Designing a minibinder for CutC

The target is CutC, a bacterial protein of the PF03932 family: MKNIKIEICAGSFEDAVLAEKAGASRIELNSSLFLGGLTPSLGTLKLVKKETHLEVMAMVRPRAAGFFYSSYEYKTMLEDAKLFIDNGADGLVFGFLKKDGTIDAKRCEALIKIAESRDKVFHRAIDVVPDPLKALDELISLGFTRVLTSGQEPTAYEGADLIAKMVKRAKGRIEILPGGGITEKNASKIIKLTGVDQIHFAALKRREEPSTKANPSIYYGGALYPPEDSIEVAGLDEMTKVIKSL

The starting binder is: GAERVKQVFNAYAQAYKDYAKEGEFEKQIQTLSKAHLLVLKYEKEASIESVEKLIEILKEILKHPKIEKYRNRVNIQIEEAEELLEEKKAKQ

Structure prediction before any mutation:
């Protein structure tokens, strides 16, 4: 396997611009990466499609935590999916689970229909299903293009054995995309162990954001970490290191 | 920055000790995975001392009677932490 497709987990328009500069051809477009990646703004999507040549997989995830959504949350996801497809998204990223942690096929079918011929990507909700190989069969049957997985471990390197089994079971009928903790130190090891031809990662750095320095007692996010006098952004050098390690 | 990462790591190390005293093996394992992820995510900020401590407690839990389900995960965590430690010491 000589050519590895690079998908960058991007949290902003700036991240997307830097991802393209680093040599990536595809991004997963999110907001709020600290929360695991939520639905991006429509404005961000429009700017990325206007000003880059990237394939854009738009996240449809209205709030943090798990994947058993209320009817209000589900309705929001349907509207966001329609808006993203209507405004140039090349695919949608989503995941629906039932209360018992199994895939909600009916809700998946609704977003699959909205995406039509664009990519349909099931995200890391598969990492918490009770039977991941059975779930993989279901995703294939439903018509998903790709599944993003860390192999039910905290990182894709720790999950490489299961990811390899998924690759063999898929037989090319669905793309297997490893993601979670991929770095310049483990990317080649993961590819060798699993046989995948693509990887998903974020390579972030911190940049000073000084506007709140006058009163450091104020914290907007409800938690003391990460610091709010800097922000995490895509690091061009950091992404390049991962890409060059292949 | 570095001081905050150290504070969070120390909280995980203390939680690991507390769960060990309580006999809560599954919580020990989960705490170590969180500590390992913290150190890898913030490699530049993590101190040599924190990485050394992480390796120590990972090697300790490898000896636990219930480790078999998690042995592969913990061995990878040790491998990655040792690689980081070697890299940090080379830069001193």
């Amino acid at each position: 396997m000589k050519n590895i497709k690079i998908e960058i987990c991007a949290g902003s328009f700036e991240d997307a611009v830097l991802a393209e500069k680093a040599g990536a051809s595809r991004i997963e477009l999110n907001s709020s990466l600290f929360l695991g990646g939520l639905t991006p703004s429509l404005g961000t999507l429009k700017l990325v499609k206007k000003e880059t040549h990237l394939e854009v997989m738009a996240m449809v995830r209205p709030r943090a935590a798990g994947f058993f959504y209320s009817s209000y949350e589900y309705k929001t996801m349907l509207e966001d999916a329609k808006l993203f497809i209507d405004n140039g998204a090349d695919g949608l990223v989503f995941g629906f689970l039932k209360k018992d942690g199994t895939i909600d096929a009916k809700r998946c079918e609704a977003l699959i229909k909205i995406a039509e011929s664009r990519d349909k990507v099931f995200h890391r909700a598969i990492d918490v299903v009770p039977d991941p190989l059975k779930a993989l069969d279901e995703l294939i049957s439903l018509g998903f293009t790709r599944v993003l997985t860390s192999g039910q471990e905290p990182t894709a390197y720790e999950g490489a054995d299961l990811i390899a089994k998924m690759v063999k079971r898929a037989k090319g009928r669905i793309e297997i995309l490893p993601g979670g903790g991929i770095t310049e130190k483990n990317a080649s090891k993961i590819i060798k162990l699993t046989g995948v031809d693509q990887i998903h990662f974020a390579a972030l750095k911190r940049r000073e954001e000084p506007s709140t320095k006058a009163n450091p007692s104020i914290y907007y996010g409800g938690a003391l970490y990460p610091p709010e006098d800097s922000i995490e952004v895509a690091g061009l050098d950091e992404m390049t290191k991962v890409i060059k390690s292949l | 920055g570095a001081e905050r990462v150290k504070q969070v790591f120390n909280a995980y190390a203390q939680a690991y000790k507390d769960y060990a005293k309580e006999g809560e093996f599954e919580k020990q394992i989960q705490t170590l995975s969180k500590a390992h992820l913290l150190v890898l995510k913030y490699e530049k900020e993590a101190s040599i001392e924190s990485v050394e401590k992480l390796i120590e407690i990972l090697k300790e839990i490898l000896k636990h009677p219930k480790i078999e389900k998690y042995r592969n995960r913990v061995n990878i965590q040790i491998e990655e932490a040792e690689e980081l430690l070697e890299e940090k010491k080379a830069k001193q």

All structures and binding outcomes here are computed predictions, and none has been measured.

1. Is the binder stronger with proline in place of Glu80 and serine in place of Glu87? Prediction: no, far weaker, with no reliable bound arrangement. In the starting design, our first incumbent, both sit on helix 4. Glu80 rests against target Tyr157 and hydrogen-bonds to target Asn186, while Glu87 forms a salt bridge with target Lys185. The mutations remove both charges, and proline may also distort the helix.

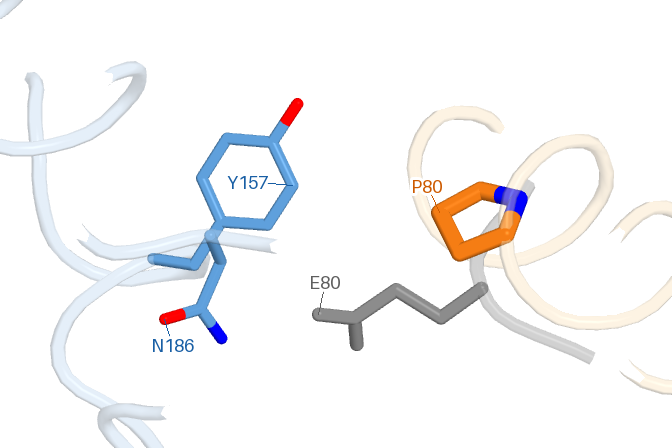
Proline in place of Glu80, overlaid on the earlier pose near Tyr157 and Asn186, with the old side chain gray, the new one orange and target residues blue. Only one of the repeated predictions is pictured each time, with dashes for its possible hydrogen bonds; the description keeps to bonds found in a majority of the models.

2. Do lysine in place of Arg4, glutamine in place of Arg73 and lysine in place of Glu79 weaken or strengthen binding? Prediction: they weaken it greatly, leaving no dependable pose. The incumbent's Arg4, on helix 1, touches target Tyr225 and Pro227. On helix 4, Arg73 pairs with target Glu153 and Glu79 with target Lys189. Neutralizing one charge and reversing the other probably spoils this electrostatic match.

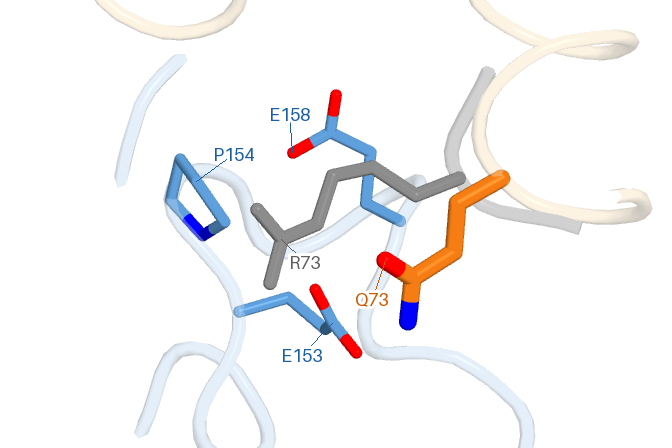
Glutamine in place of Arg73, overlaid on the earlier pose near target Glu153, Pro154 and Glu158.

3. Serine in place of Gly1 and isoleucine in place of Glu80: keep or toss? Prediction: toss; binding worsens sharply and the placement becomes uncertain. Gly1, at the binder's tip, only grazes target Pro227, so position 80 is the likelier cause. Isoleucine could cover target Tyr157 but cannot hydrogen-bond to target Asn186.

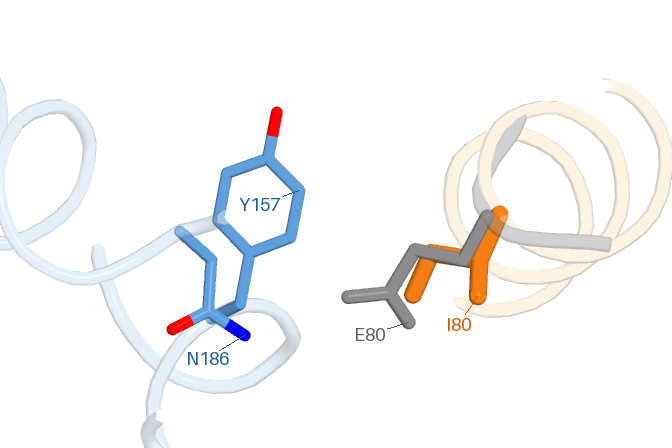
Isoleucine in place of Glu80, with target Tyr157 and Asn186.

4. Would you keep or drop aspartate in place of Val8 together with tryptophan in place of Tyr42? Prediction: keep them; binding improves. Tyr42, in a binder loop, touches and hydrogen-bonds to target Tyr225. Trp42 instead lies across the target's strand residues Leu204, Lys205, Arg206 and Glu232, whose long side chains plausibly suit a broad ring. On helix 1, Asp8 reaches target Tyr225, whereas valine has no lasting contact. Either mutation may contribute, and the pair becomes the incumbent.

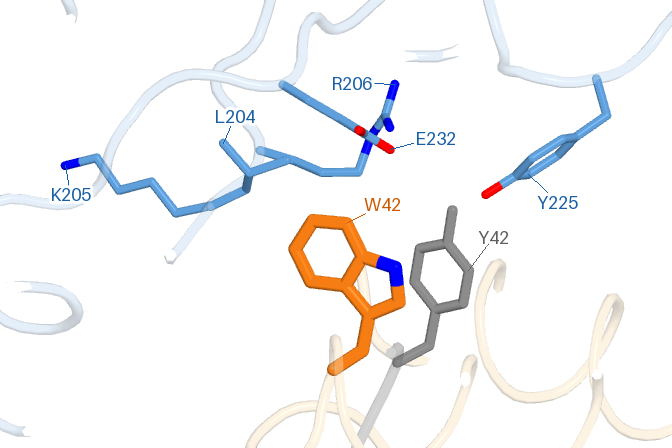
Tryptophan in place of Tyr42, with target Leu204, Lys205, Arg206, Tyr225 and Glu232.

5. Do phenylalanine in place of Trp42 and valine in place of Ile76 make a stronger binder? Prediction: no, a much weaker one. Val76, on helix 4, keeps isoleucine's contacts with target Tyr157 and Glu158, but Phe42 loses hold of the strands, perhaps because its ring is too small. The binder's Arg4, Ser33 and Lys44 also lose contacts.

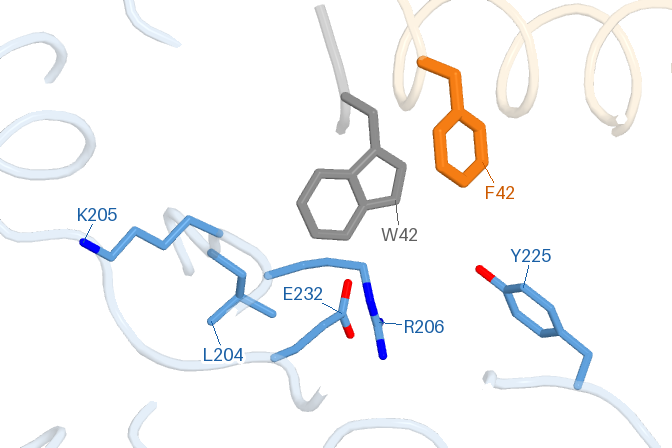
Phenylalanine in place of Trp42, with target Leu204, Lys205, Arg206, Tyr225 and Glu232.

6. Do arginine in place of Gln7 and glutamate in place of Lys17 weaken or strengthen binding? Prediction: neither; it holds about steady. These helix 1 positions make no lasting target contact before or after. Binder Leu40 settles against target Gly181 and Thr183 without evident benefit, and the incumbent stays.

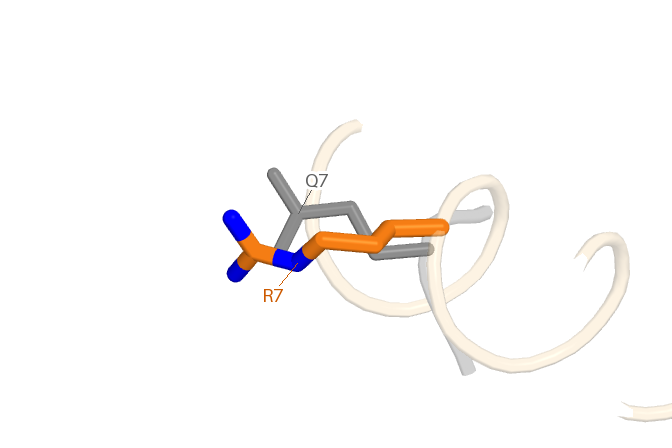
Arginine in place of Gln7, with no target residue near enough to draw.

7. Tyrosine in place of Asp8, serine in place of Glu43 and lysine in place of Arg73: keep or toss? Prediction: toss; binding is far worse, with no trustworthy pose. In the incumbent, Asp8 touches target Tyr225, and the loop residue Glu43 forms a salt bridge with target Lys185 that serine cannot make. Lys73 keeps the charge but may not reproduce arginine's fit against target Glu153, Pro154 and Glu158. Any of the three could be responsible.

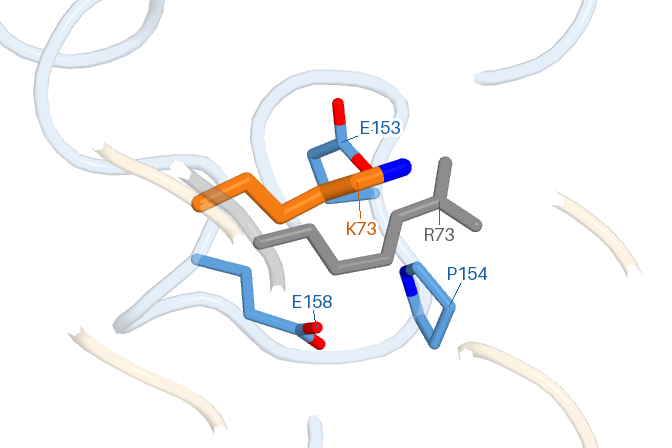
Lysine in place of Arg73, with target Glu153, Pro154 and Glu158.

8. Would you keep or drop arginine in place of Gln7 with leucine in place of Lys27? Prediction: either way; binding hardly shifts. Neither position 7 nor position 27, on helix 2, engages the target with its old or new side chain. Binder Leu40 again meets target Gly181 and Thr183, while binder Arg4 approaches the like-charged target Arg206. The incumbent stays.

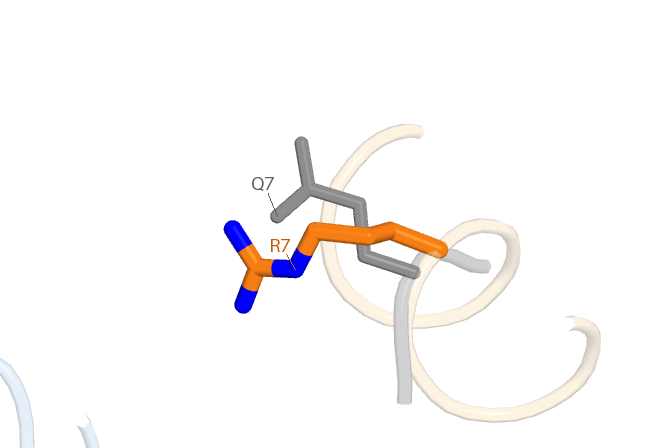
Arginine in place of Gln7, with no target residue within drawing range.

9. Is the binder stronger with methionine in place of Leu37 and arginine in place of Glu87? Prediction: no, much weaker. Leu37, on helix 2, rests against target Thr155, whereas methionine only brushes target Pro154. Arg87 puts a positive charge against target Lys185, likely turning attraction into repulsion. Binder Glu43 loses its salt bridge to that lysine too.

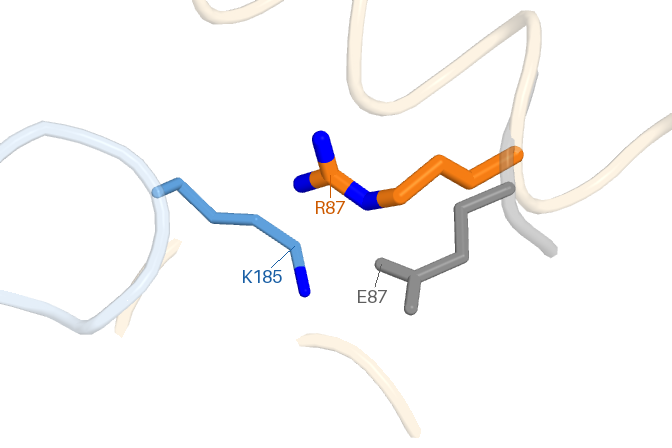
Arginine in place of Glu87, with target Lys185.

10. Do methionine in place of Leu40 and tyrosine in place of Trp42 weaken or strengthen binding? Prediction: they weaken it. Met40, on helix 2, gives up leucine's light contact with target Thr155, Gly181 and Thr183. Tyr42 regains its hydrogen bond to target Tyr225 but leaves the strands that tryptophan covers, apparently a poor trade.

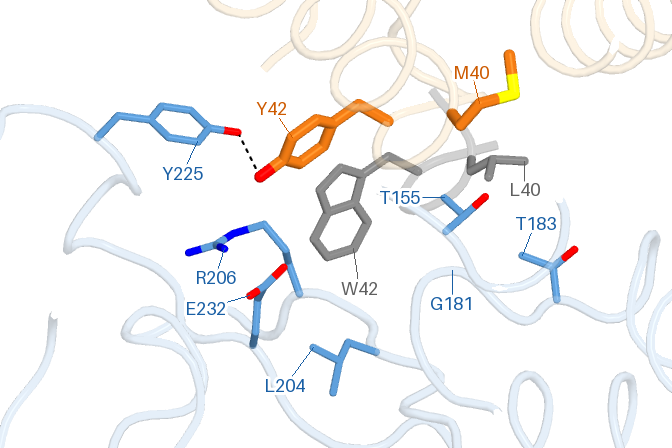
Tyrosine in place of Trp42 and methionine in place of Leu40, with target Thr155, Gly181, Thr183, Leu204, Arg206, Tyr225 and Glu232.

11. Phenylalanine in place of Glu43, valine in place of Ile76 and phenylalanine in place of Leu84: keep or toss? Prediction: toss; binding worsens. Phe43 touches target Glu184 and removes a like-charge pairing there, but forfeits the salt bridge with target Lys185, which may matter more. On helix 4, Val76 still meets target Tyr157 and Glu158, while Phe84 loses leucine's faint contact with target Lys185.

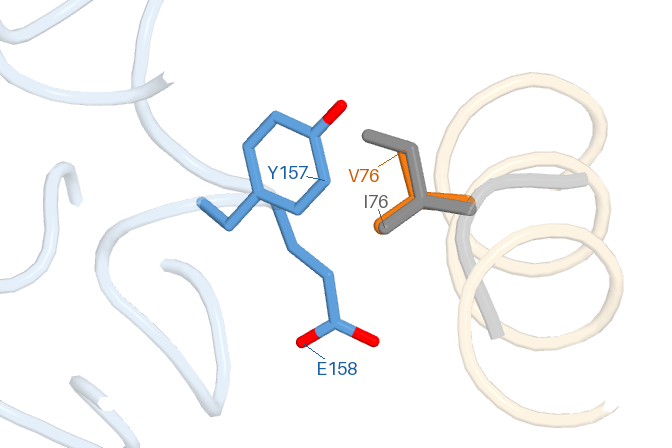
Valine in place of Ile76, with target Tyr157 and Glu158.

12. Would you keep or drop proline in place of Lys44, leucine in place of Arg73 and arginine in place of Glu87? Prediction: drop them; binding suffers badly and no reliable pose emerges. In the incumbent, the loop residue Lys44 pairs with target Glu238, Arg73 with target Glu153, and Glu87 with target Lys185. None of the replacements can supply those salt bridges, which probably explains the loss.

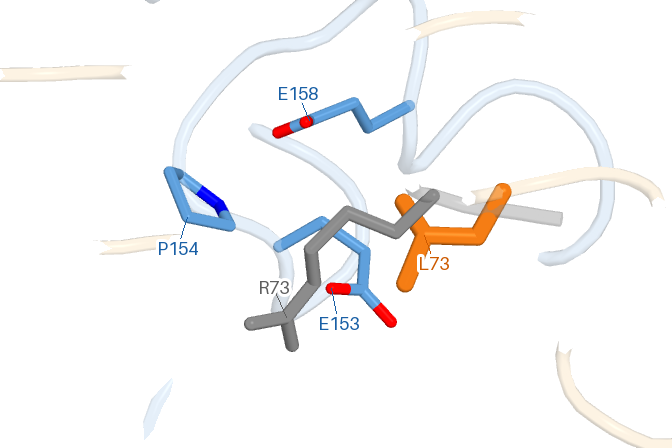
Leucine in place of Arg73, with target Glu153, Pro154 and Glu158.

13. Do isoleucine in place of Arg4 and valine in place of Ala46 make a stronger binder? Prediction: yes, stronger, giving a new incumbent. Ile4 retains arginine's contact with target Pro227, and loop position 46 stays clear of the target. Binder Leu40 rests against target Thr183, but it also does so in steps 6 and 8 without benefit. Removing a positive charge near target Arg206 may help, though the contacts do not settle the cause.

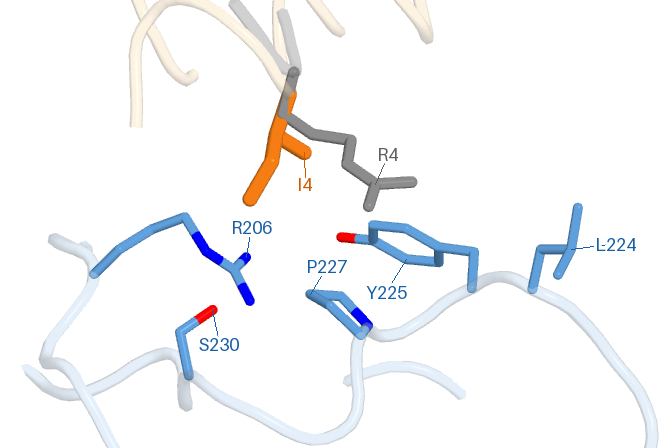
Isoleucine in place of Arg4, with target Arg206, Leu224, Tyr225, Pro227 and Ser230.

14. Do tyrosine in place of Trp42 and histidine in place of Asn72 weaken or strengthen binding? Prediction: they weaken it. This time Tyr42 touches target Arg206 and hydrogen-bonds to target Glu232, yet misses target Leu204 and Lys205. His72, on helix 4, only skims target Glu158, as asparagine does, along with target Asp161. Reduced coverage of the strands is the likelier cause.

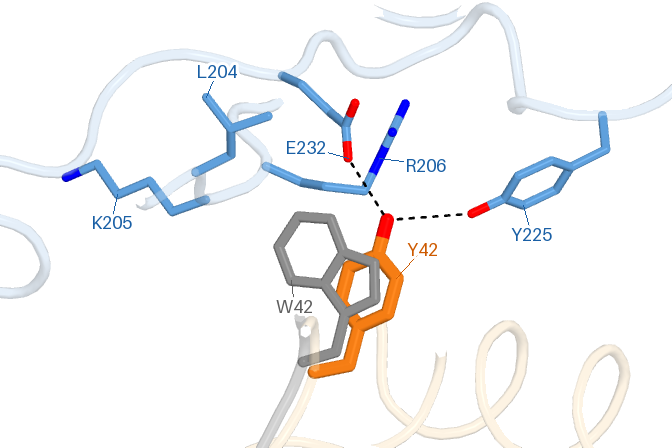
Tyrosine in place of Trp42, with target Leu204, Lys205, Arg206, Tyr225 and Glu232.

15. Glutamate in place of Trp42, aspartate in place of Glu43 and aspartate in place of Asn75: keep or toss? Prediction: toss; binding falls steeply. Glu42 abandons the strands, and the shorter Asp43 no longer pairs with target Lys185. Position 75, on helix 4, makes no lasting contact either way. Binder Ser33, Leu37 and Leu40 also lose contacts, suggesting that helix 2 loosens along with the loop, although binder Lys41 gains a hydrogen bond to target Tyr225.

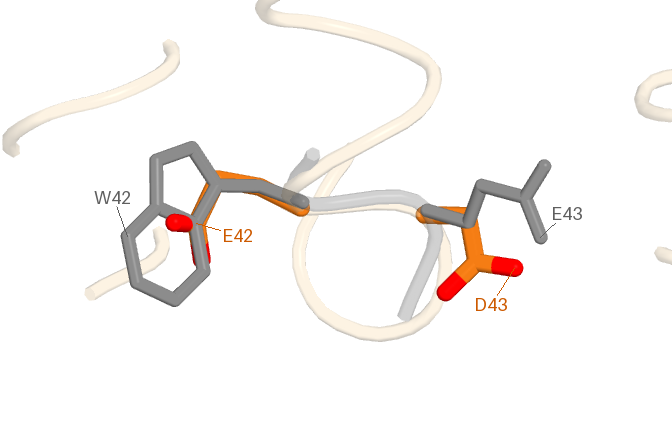
Glutamate in place of Trp42 and aspartate in place of Glu43, with the old binder overlaid on the new pose and no target residue near enough to draw.

16. Would you keep or drop arginine in place of Gln7, leucine in place of Lys27 and leucine in place of Lys34? Prediction: keep them; binding improves, and this becomes the incumbent. Arg7 now grazes target Leu224, and binder Lys41 hydrogen-bonds to target Tyr225. Positions 27 and 34, on helix 2, have no lasting target contact before or after, so any effect is presumably indirect. The first two mutations make little difference in step 8, which points to Leu34, but the incumbent has changed since then and the credit remains uncertain.

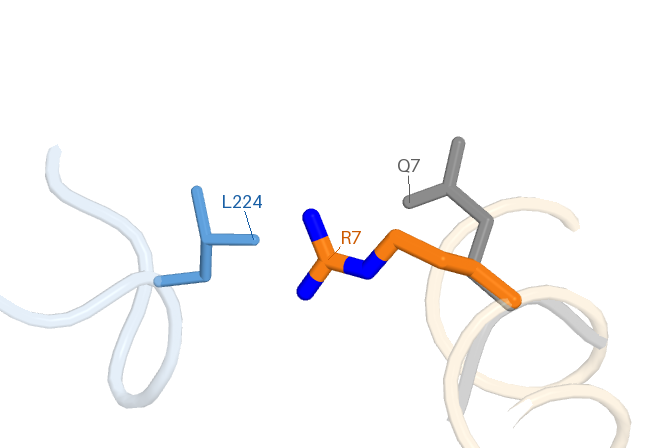
Arginine in place of Gln7, with target Leu224.

The best design carries the mutations of steps 4, 13 and 16. It has a confidently modelled interface and is predicted to bind far better than the start.

Its sequence is: GAEIVKRDFNAYAQAYKDYAKEGEFELQIQTLSLAHLLVLKWEKEVSIESVEKLIEILKEILKHPKIEKYRNRVNIQIEEAEELLEEKKAKQ

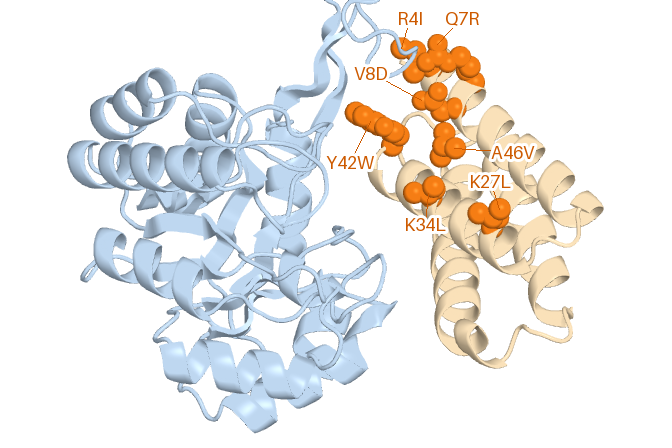
The whole final complex, with the target pale blue, the binder pale orange and side chains that differ from the start as orange spheres.

What does CutC want from a binder? The predictions favor tryptophan at binder position 42, spread over target Leu204, Lys205, Arg206 and Glu232. Beside it, binder Lys41 engages target Tyr225 and Glu232, and binder Glu43 pairs with target Lys185. Binder Ile4 offers a nonpolar side chain to target Arg206 and Pro227, while binder Ser33 and Leu40 rest against target Pro154 and Thr183.

Along helix 4, the predictions favor matched charges around a nonpolar contact. Binder Arg73 pairs with target Glu153, Ile76 lies against target Tyr157, and Gln77 hydrogen-bonds to target Glu158. The binder's glutamates at 79, 80, 83 and 87 serve the target's Tyr157, Lys185, Asn186 and Lys189.

The models argue against a smaller residue at 42, replacing Arg73, or removing or reversing the acidic charges at 43, 79, 80 and 87. Because every step combines mutations, these are patterns across variants, and no single residue's contribution is isolated.